The binder covers a patch of strands and adjoining loops on an Imm33 domain-containing immunity protein from Bacteroidota. This surface mixes aromatic and aliphatic side chains with polar and acidic ones.

The target, possibly one domain of the full protein: MTYKFTDPANTACFVCNHVLNKQRSISYVTHEAEDGFWQFLCGQNDHPNDEDYKVISLEQVITIDASVNDLYDMPLGIGATRNNQSGKWEPFNLN

The starting nanobody: EVQLVESGGGVVQPGGSLRLSCVASRITLDLSIAAWYRQTPGNQRDWLATIRGMDFTKYADSVKGRFTVSRDNAKNTVYLQMNSLRPEDTALYYCRDLFFYYWGQGTLVTVSS

A model of the two together, with the target as the first chain:
């Protein structure tokens, strides 16, 4: 497994259960400027319960989907979306 | 179209407290990931606090220990409890959803003697 991020492997990341359980691919990623959190989400707004989210390490996220390594240099305050696991990441500003 | 509505602002003396509320205008907008900001005239919005889920919180140094962000999942409502208020806390306070990144319209807090 390749780890391209310079962030420590134990960096806390916010994920939805759909991603964690491999029910959906990671398609919505943000790198938050204010608190430094990474979010790796399925991109759907159907998470009404607190149990729909977990905090895991960045190393664990890479284990789930190594293709997110392409975002290793995504700066604070930027997010990225894609249509599917093989799609290209499209950046957007979080502002 | 208004997606988020803040309330609870008002005039308070230094050292006082206020609790702000943020509700979604539509039941389908989930406030599971939200943040509070404030703004004074002529300045950009300053981040204050973020809540993810029920208990993953982070605060700006300027408000840490005085402000507490919390969430009531059953009411789909996010709160900002502001204690030990100072004149420099006078601002328009905004909530923001951190999934669609909608802003509320703001609620005014004035701290003055």
């Amino acid at each position: 497994m390749t780890y391209k991020f310079t962030d420590p492997a134990n960096t806390a990341c916010f994920v939805c259960n759909h991603v964690l359980n491999k029910q959906r691919s990671i398609s919505y990623v943000t790198h938050e400027a204010e608190d430094g959190f990474w979010q790796f989400l399925c991109g759907q707004n159907d998470h009404p319960n607190d149990e729909d989210y977990k905090v895991i390490s960045l190393e664990q996220v890479i284990t789930i989907d190594a293709s997110v390594n392409d975002l290793y240099d995504m700066p604070l305050g930027i997010g990225a979306t894609r249509n599917n696991q093989s799609g290209k990441w499209e950046p957007f500003n979080l502002n | 179209e208004v997606q988020l509505v803040e309330s609870g602002g008002g005039v308070v003396q230094p050292g006082g407290s206020l609790r702000l509320s943020c509700v979604a205008s539509r039941i389908t907008l989930d406030l599971s990931i939200a943040a509070w900001y404030r703004q004074t005239p002529g300045n950009q919005r300053d981040w204050l606090a973020t809540i993810r889920g029920m208990d993953f919180t982070k605060y700006a140094d300027s408000v840490k220990g005085r402000f507490t962000v919390s969430r009531d999942n059953a009411k789909n409502t996010v709160y900002l409890q502001m204690n030990s208020l100072r004149p420099e806390d006078t601002a328009l306070y905004y909530c923001r959803d951190l999934f669609f990144y909608y802003w509320g319209q703001g609620t005014l807090v004035t701290v003055s003697s």

Residues are numbered sequentially along each chain, without an antibody numbering scheme. All structures and outcomes here are computer predictions, untested by experiment. Each mutant is built on and compared with the working design, the best so far. Initially that is the starting nanobody, which the model cannot place reliably on the target.

## Mutant 1

Q: What does S32I/L98K, in CDR1 and CDR3, do?

A: It is more likely to bind, by the model, and becomes the working design. A defined pose appears, with the binder's Ile32 against the target's Tyr53. The binder's Lys98 forms salt bridges with the target's Glu32 and Glu34, and a backbone hydrogen bond to its Gln39. Grease beside a ring and a positive charge among acids both make chemical sense, though neither edit can be credited alone.

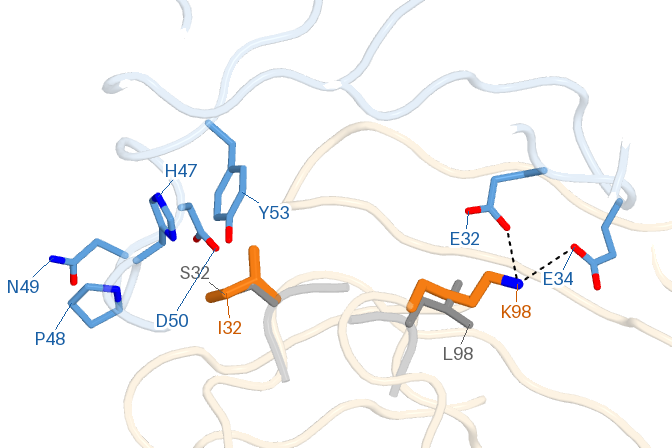
S32I/L98K near the target's Glu32, Glu34 and Tyr53, with old side chains gray, new ones orange and target residues blue. Only one of the repeated predictions is pictured each time, with dashes for its possible hydrogen bonds; the discussion ignores those that don't recur across predictions.

## Mutant 2

Q: How does G53P/Y101F, in CDR2 and CDR3, fare?

A: The model finds it far less likely to bind and cannot settle on a pose. The binder's Tyr101 hydrogen-bonded to the target's Thr30 and Glu32, which phenylalanine, lacking the hydroxyl, cannot do. The binder's Gly53 only grazed the target, but proline may distort its loop.

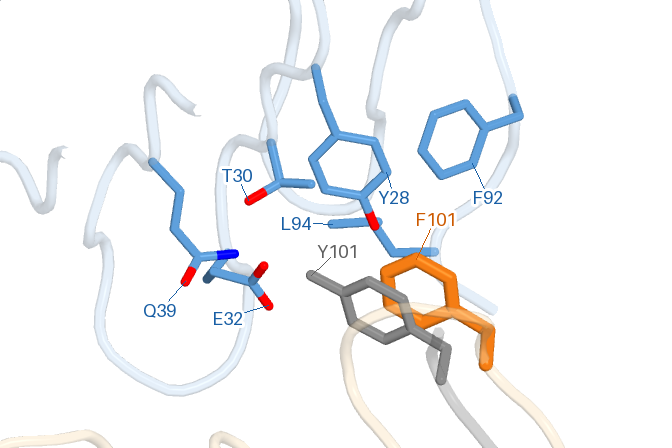
Y101F beside the target's Thr30, Glu32 and Leu94.

## Mutant 3

Q: What follows from R52L/M54P in CDR2, together with F99L in CDR3?

A: Binding is less likely, by the model, and the pose becomes uncertain. The binder's Arg52 had a salt bridge to the target's Asp35 and a hydrogen bond to its Gln39, both impossible for leucine. The binder's Met54 lay against the target's Asp50, and its Phe99 against the target's Leu41, Gly43 and Gln44. Any of the edits could be responsible.

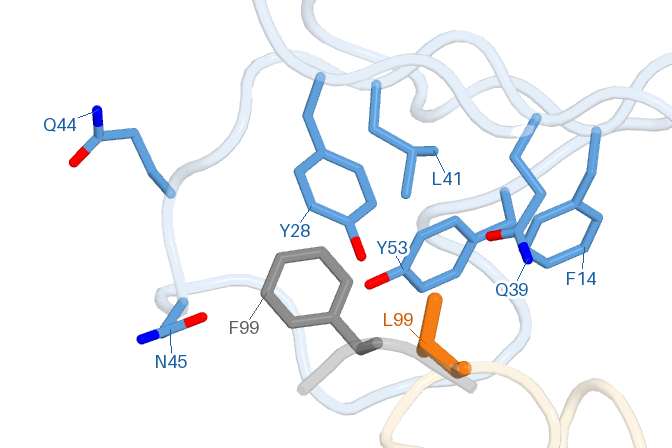
F99L near the target's Tyr28, Leu41 and Gln44.

## Mutant 4

Q: What happens with L29I/D30I in CDR1?

A: This mutant is less likely to bind, by the model, with no dependable placement. The binder's Leu29 only brushed the target's Asn45, while its Asp30 rested on the target's His47 and Pro48. Adjacent beta-branched residues may disturb the loop, but the contacts offer no clear cause.

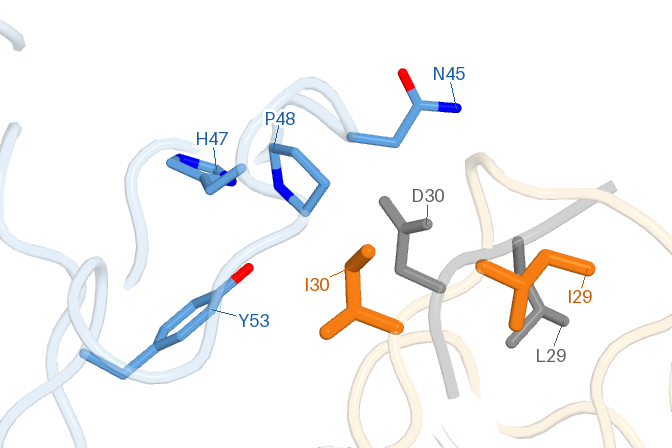
L29I/D30I near the target's Asn45, His47 and Pro48.

## Mutant 5

Q: How does the model judge I32W/T50Y, in CDR1 and CDR2?

A: It rates the mutant far less likely to bind, and no clear pose survives. The binder's Ile32 sat against the target's Tyr53, and its Thr50 just reached the target's Asp35. Both replacements are bulky aromatics, so crowding is a plausible cause.

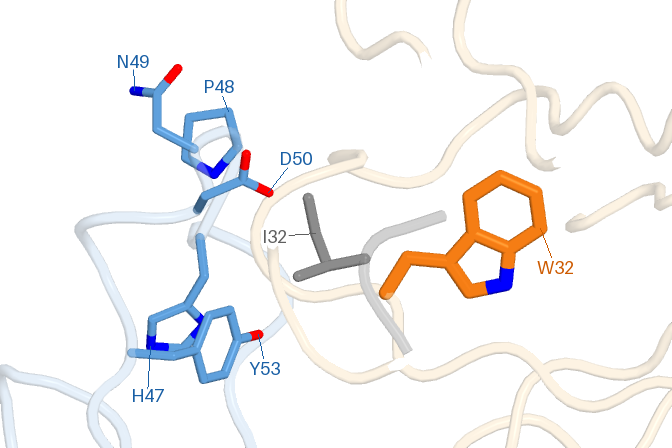
I32W, laid onto the working design's pose, near the target's Asp50 and Tyr53.

## Mutant 6

Q: What comes of D30Q in CDR1 with R52L/F56I in CDR2?

A: Predicted binding becomes far less likely, and the placement is unreliable. The binder gives up Arg52's polar bonds, the Asp30 side chain that met the target's His47 and Pro48, and the Phe56 ring that lay on the target's Val55. Their separate costs are unknown.

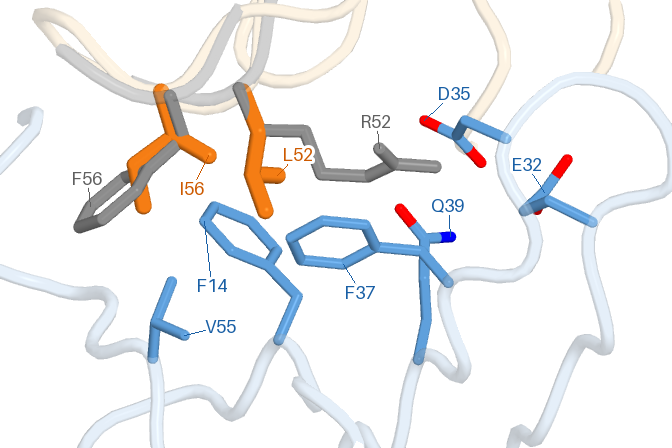
R52L/F56I, laid onto the working design's pose, near the target's Asp35, Phe37 and Val55.

## Mutant 7

Q: What is the effect of I33L/Y101G, in CDR1 and CDR3?

A: By the model, it is less likely to bind, and its pose is unresolved. Glycine removes the binder's Tyr101 side chain, which hydrogen-bonded to the target's Thr30 and Glu32 and leaned on its Leu94. Leucine also reshapes the binder's position 33, which touched the target's Phe14.

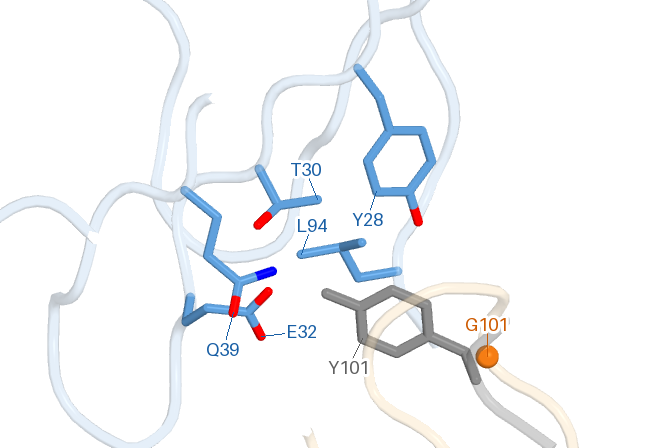
Y101G beside the target's Thr30, Glu32 and Leu94.

## Mutant 8

Q: Where does D30Q/R52L/Y101R, one edit in each CDR, lead?

A: The mutant is far more likely to bind, by the model, and becomes the working design. The binder's Arg101 replaces tyrosine's hydrogen bonds with a salt bridge to the target's Glu32, while still touching its Leu94. The binder's Leu52 gives up arginine's polar bonds and nestles against the target's Phe14, Phe37 and Val55. Its Gln30 hydrogen-bonds to the backbone of the target's Asp50.

The pose also shifts: the binder's Ile32 reaches the target's Phe14 and its Thr50 hydrogen-bonds to the target's Asp35, while its Met54 leaves the target's Asp50. Mutant 6 shared D30Q/R52L, so the difference lies in gaining Arg101, keeping Phe56, or both.

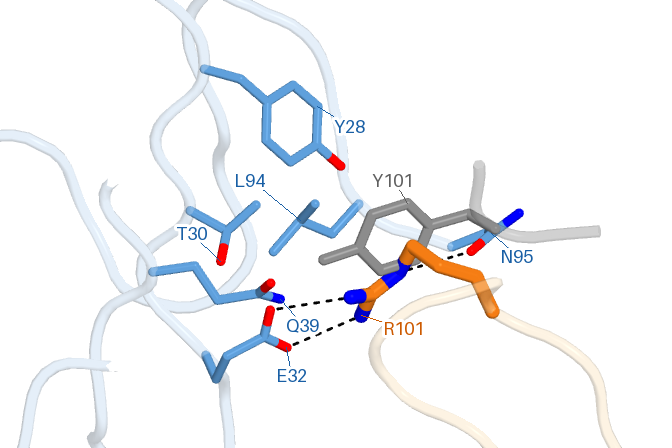
Y101R beside the target's Glu32, Leu94 and Asn95.

## Mutant 9

Q: What does I33P/F56I, in CDR1 and CDR2, do?

A: The model makes it less likely to bind. The binder's Ile33 touched the target's Phe14, Phe37 and Gln39, whereas proline keeps only Phe14. The binder's Ile56 retains phenylalanine's contacts with the target's Ala12 and Val55 and adds Phe37, so touching more residues is no guarantee. Hydrogen bonds from the binder's Gln30 and Asn73 to the target's Asp50 disappear, while its Arg26 and Thr28 gain bonds to the target's Asn49.

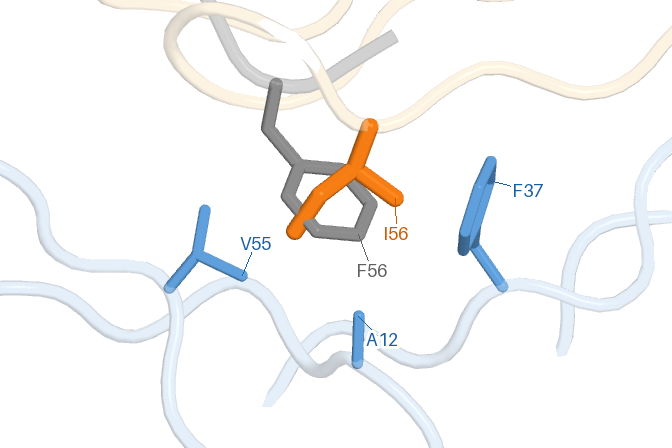
F56I beside the target's Ala12, Phe37 and Val55.

## Mutant 10

Q: How does D55S/F100T, in CDR2 and CDR3, fare?

A: It comes out far less likely to bind, by the model, and loses its defined pose. Neither Asp55 nor Phe100 of the binder touched the target consistently, so contacts do not explain this. One or both may support the shape of their loops.

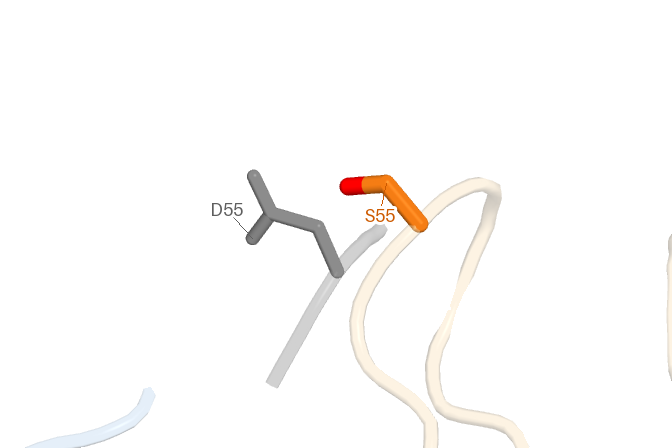
D55S, with no target residue close enough to be drawn.

## Mutant 11

Q: What happens with L52I/F56H in CDR2?

A: Binding is far less likely, by the model, although a pose remains. The binder's Ile52 meets the same target residues as leucine did: Phe14, Phe37 and Val55. Its His56 keeps the target's Val55 but loses Ala12. A smaller, more polar ring may suit this greasy patch poorly, though the modest contact changes hardly explain so large a drop.

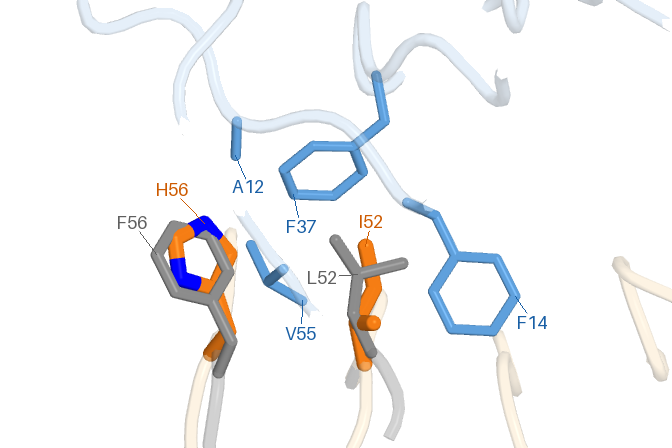
L52I/F56H near the target's Ala12, Phe14, Phe37 and Val55.

## Mutant 12

Q: What results from I32F/L52I/R101Y, spread over the three CDRs?

A: The model judges it far less likely to bind and finds no trustworthy pose. Restoring tyrosine removes the binder's Arg101 salt bridge to the target's Glu32. Phenylalanine adds bulk where the binder's Ile32 met the target's Phe14 and Tyr53, and isoleucine changes the branching at binder position 52. Each could contribute.

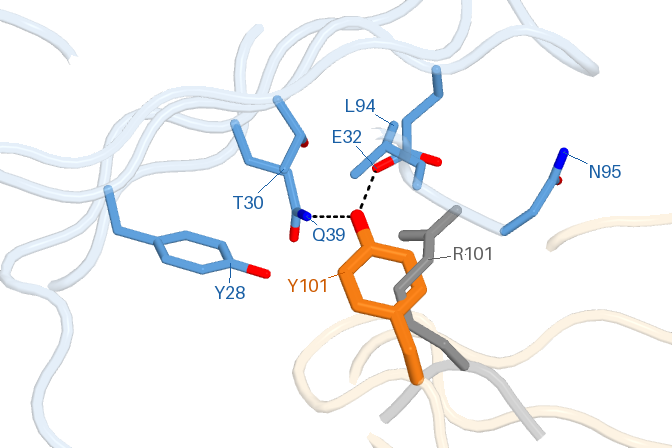
R101Y beside the target's Glu32 and Leu94.

## Mutant 13

Q: How does I33V/K58N, in CDR1 and CDR2, compare?

A: It is far less likely to bind, by the model, with an uncertain placement. Valine shortens the binder's Ile33, which reached the target's Phe14, Phe37 and Gln39. The binder's Lys58 lay along the target's Asp35 and hydrogen-bonded to its backbone, and asparagine may be too short to follow.

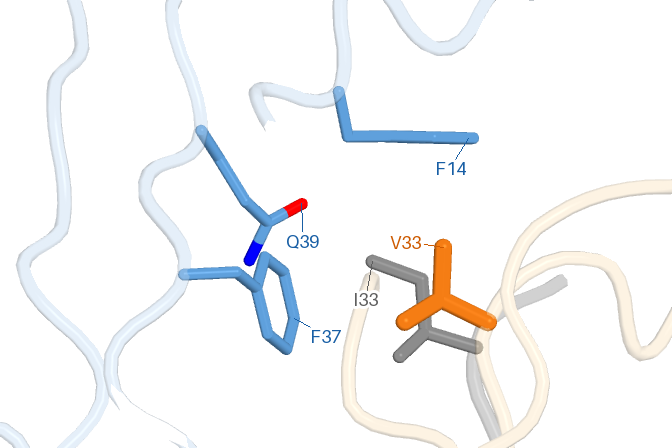
I33V beside the target's Phe14, Phe37 and Gln39.

## Mutant 14

Q: What is the effect of I32L/I33L in CDR1?

A: By the model, this pair makes binding less likely. The binder's Leu32 still meets the target's Phe14 and Tyr53, but its Leu33 loses the target's Phe14 and Phe37, keeping only Gln39. The hydrogen bonds to the target's Asp50 also go, although the binder's Lys98 gains a salt bridge to the target's Glu34. Leucine is as greasy as isoleucine, so shape probably matters here.

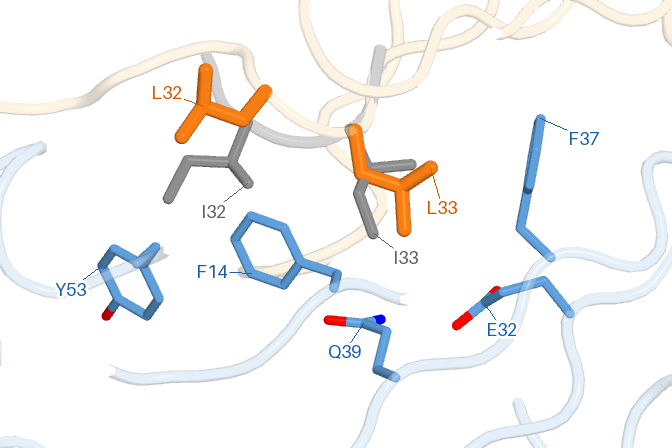
I32L/I33L near the target's Phe14, Phe37, Gln39 and Tyr53, with the old binder laid onto the new pose.

## Mutant 15

Q: What follows from I33L in CDR1 with K98S/F99M in CDR3?

A: The mutant is far less likely to bind, the model says, and has no reliable pose. Serine cannot make the salt bridges that the binder's Lys98 formed with the target's Glu32 and Asp35. Methionine replaces the binder's Phe99 ring, which rested on the target's Phe14, Leu41 and Tyr53. Leucine at binder position 33 may add to the loss.

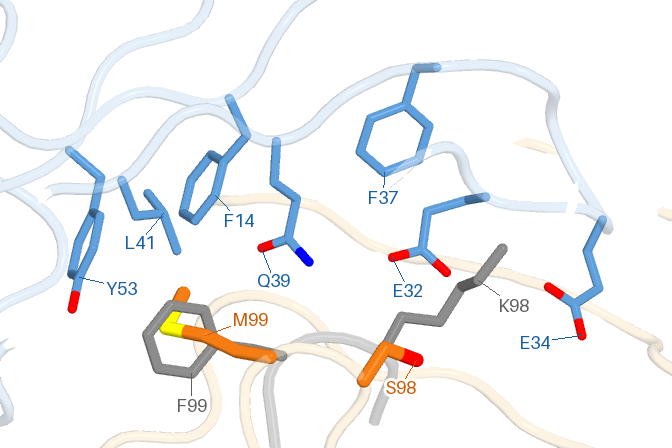
K98S/F99M near the target's Phe14, Glu32, Leu41 and Tyr53.

## Mutant 16

Q: What comes of I33V/L52Q, in CDR1 and CDR2?

A: Its modelled chance of binding is far lower, and the pose is no longer clear. The binder's Ile33 and Leu52 both pressed on the target's Phe14 and Phe37. Shrinking one and putting an amide in the other probably leaves these rings less well covered.

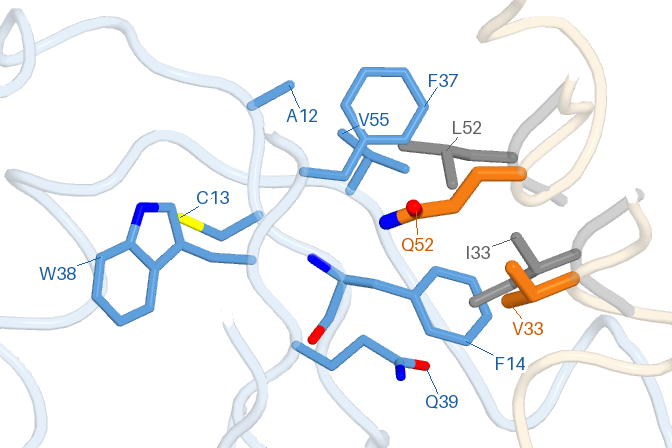
I33V/L52Q near the target's Phe14, Phe37 and Val55.

## Mutant 17

Q: How does F56L in CDR2 fare alongside R96E/R101V in CDR3?

A: Binding becomes far less likely, by the model, and no firm pose emerges. The binder loses Arg101's salt bridge to the target's Glu32, the Arg96 side chain that bonded to the backbone of the target's Asn95, and its ring at position 56. Trading positive charge for negative probably suits this acidic surface badly.

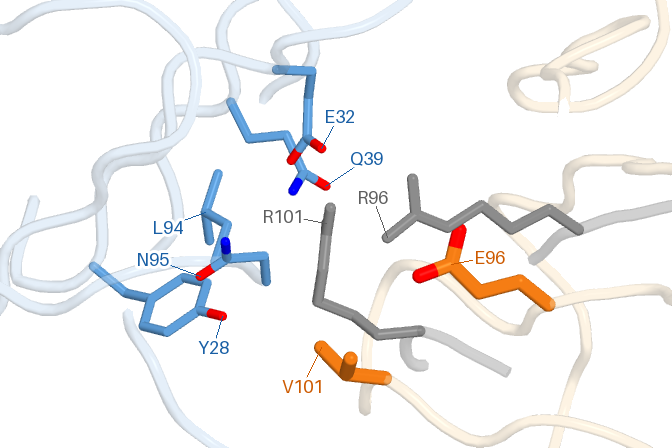
R96E/R101V near the target's Glu32, Leu94 and Asn95.

## Mutant 18

Q: What does K98Y/F99L in CDR3 do?

A: The model considers it far less likely to bind and cannot place it with confidence. Tyrosine lacks the charge with which the binder's Lys98 paired with the target's Glu32 and Asp35. Leucine offers less surface than the binder's Phe99 to the target's Phe14, Leu41 and Tyr53. As in mutant 15, the two positions change together, so their effects cannot be separated.

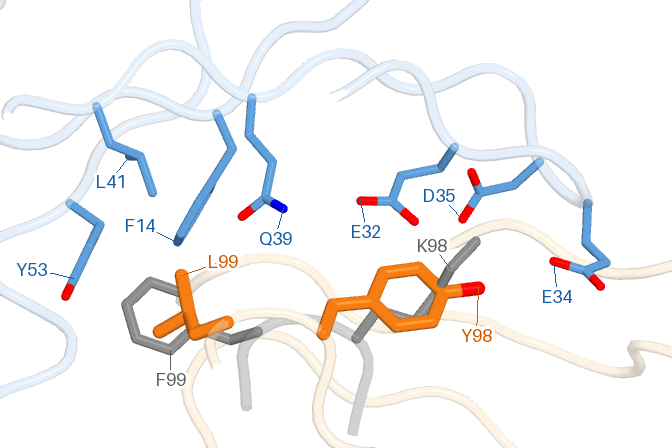
K98Y/F99L near the target's Glu32, Asp35, Leu41 and Tyr53.

## Mutant 19

Q: What happens with I33P/F56W, in CDR1 and CDR2?

A: It is more likely to bind, by the model, and becomes the working design. The binder's Pro33 keeps the target's Phe14 and Phe37 but not Gln39, and its Trp56 keeps the target's Ala12 but not Val55. The binder's Lys98 now also touches the target's Phe37, while its Leu52 leaves the target's Phe14 and the hydrogen bonds to the target's Asp50 vanish.

Mutant 9 differs only at binder position 56, so tryptophan is favored over isoleucine there, at least alongside Pro33. The contacts do not show why, and proline's own effect is unknown.

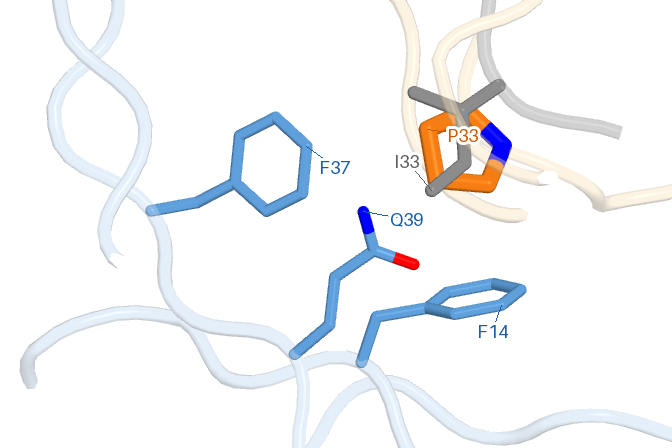
I33P beside the target's Phe14, Phe37 and Gln39.

## The resulting design

Mutant 19 is the best overall, carrying D30Q/S32I/I33P/R52L/F56W/L98K/Y101R. By the model, it is far more likely to bind than the starting nanobody, and its interface is predicted with confidence.

Its sequence: EVQLVESGGGVVQPGGSLRLSCVASRITLQLIPAAWYRQTPGNQRDWLATILGMDWTKYADSVKGRFTVSRDNAKNTVYLQMNSLRPEDTALYYCRDKFFRYWGQGTLVTVSS

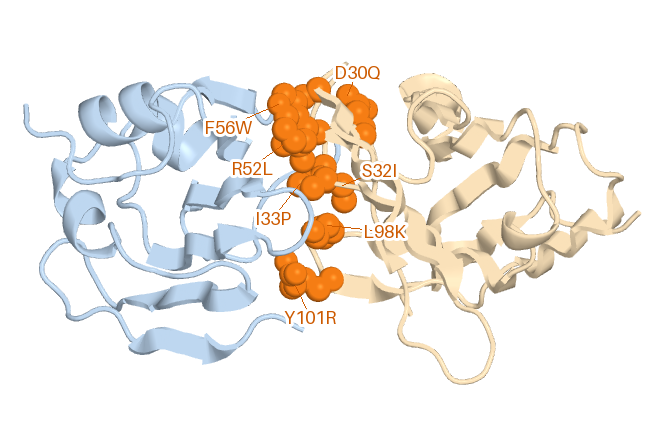
The whole final complex, with the target pale blue, the binder pale orange and side chains that differ from the start as orange spheres.

## What this target wants

The predictions favor positive charge facing the target's acids. The binder's Lys98 pairs with the target's Glu32 and Asp35, and its Arg101 with that same glutamate. Around them, the binder's Thr50 and Lys58 hydrogen-bond to the target's Asp35, and its framework Tyr37 to the target's Glu34.

They also favor well-fitted hydrophobic side chains over the target's Phe14, Phe37, Leu41 and Tyr53. On the binder, that means isoleucine at 32, proline or isoleucine at 33, leucine at 52 and phenylalanine at 99. A large aromatic at binder position 56 suits the spot by the target's Ala12.

Most warnings come from combined edits and are therefore tentative. The predictions disfavor removing the binder's positive charges at 58, 96, 98 or 101, placing aromatics at 32 or 50, using leucine or valine at 33, and shrinking the rings at 56 or 99. Even the binder's Asp55 and Phe100, with no steady target contact, are best not assumed free to change.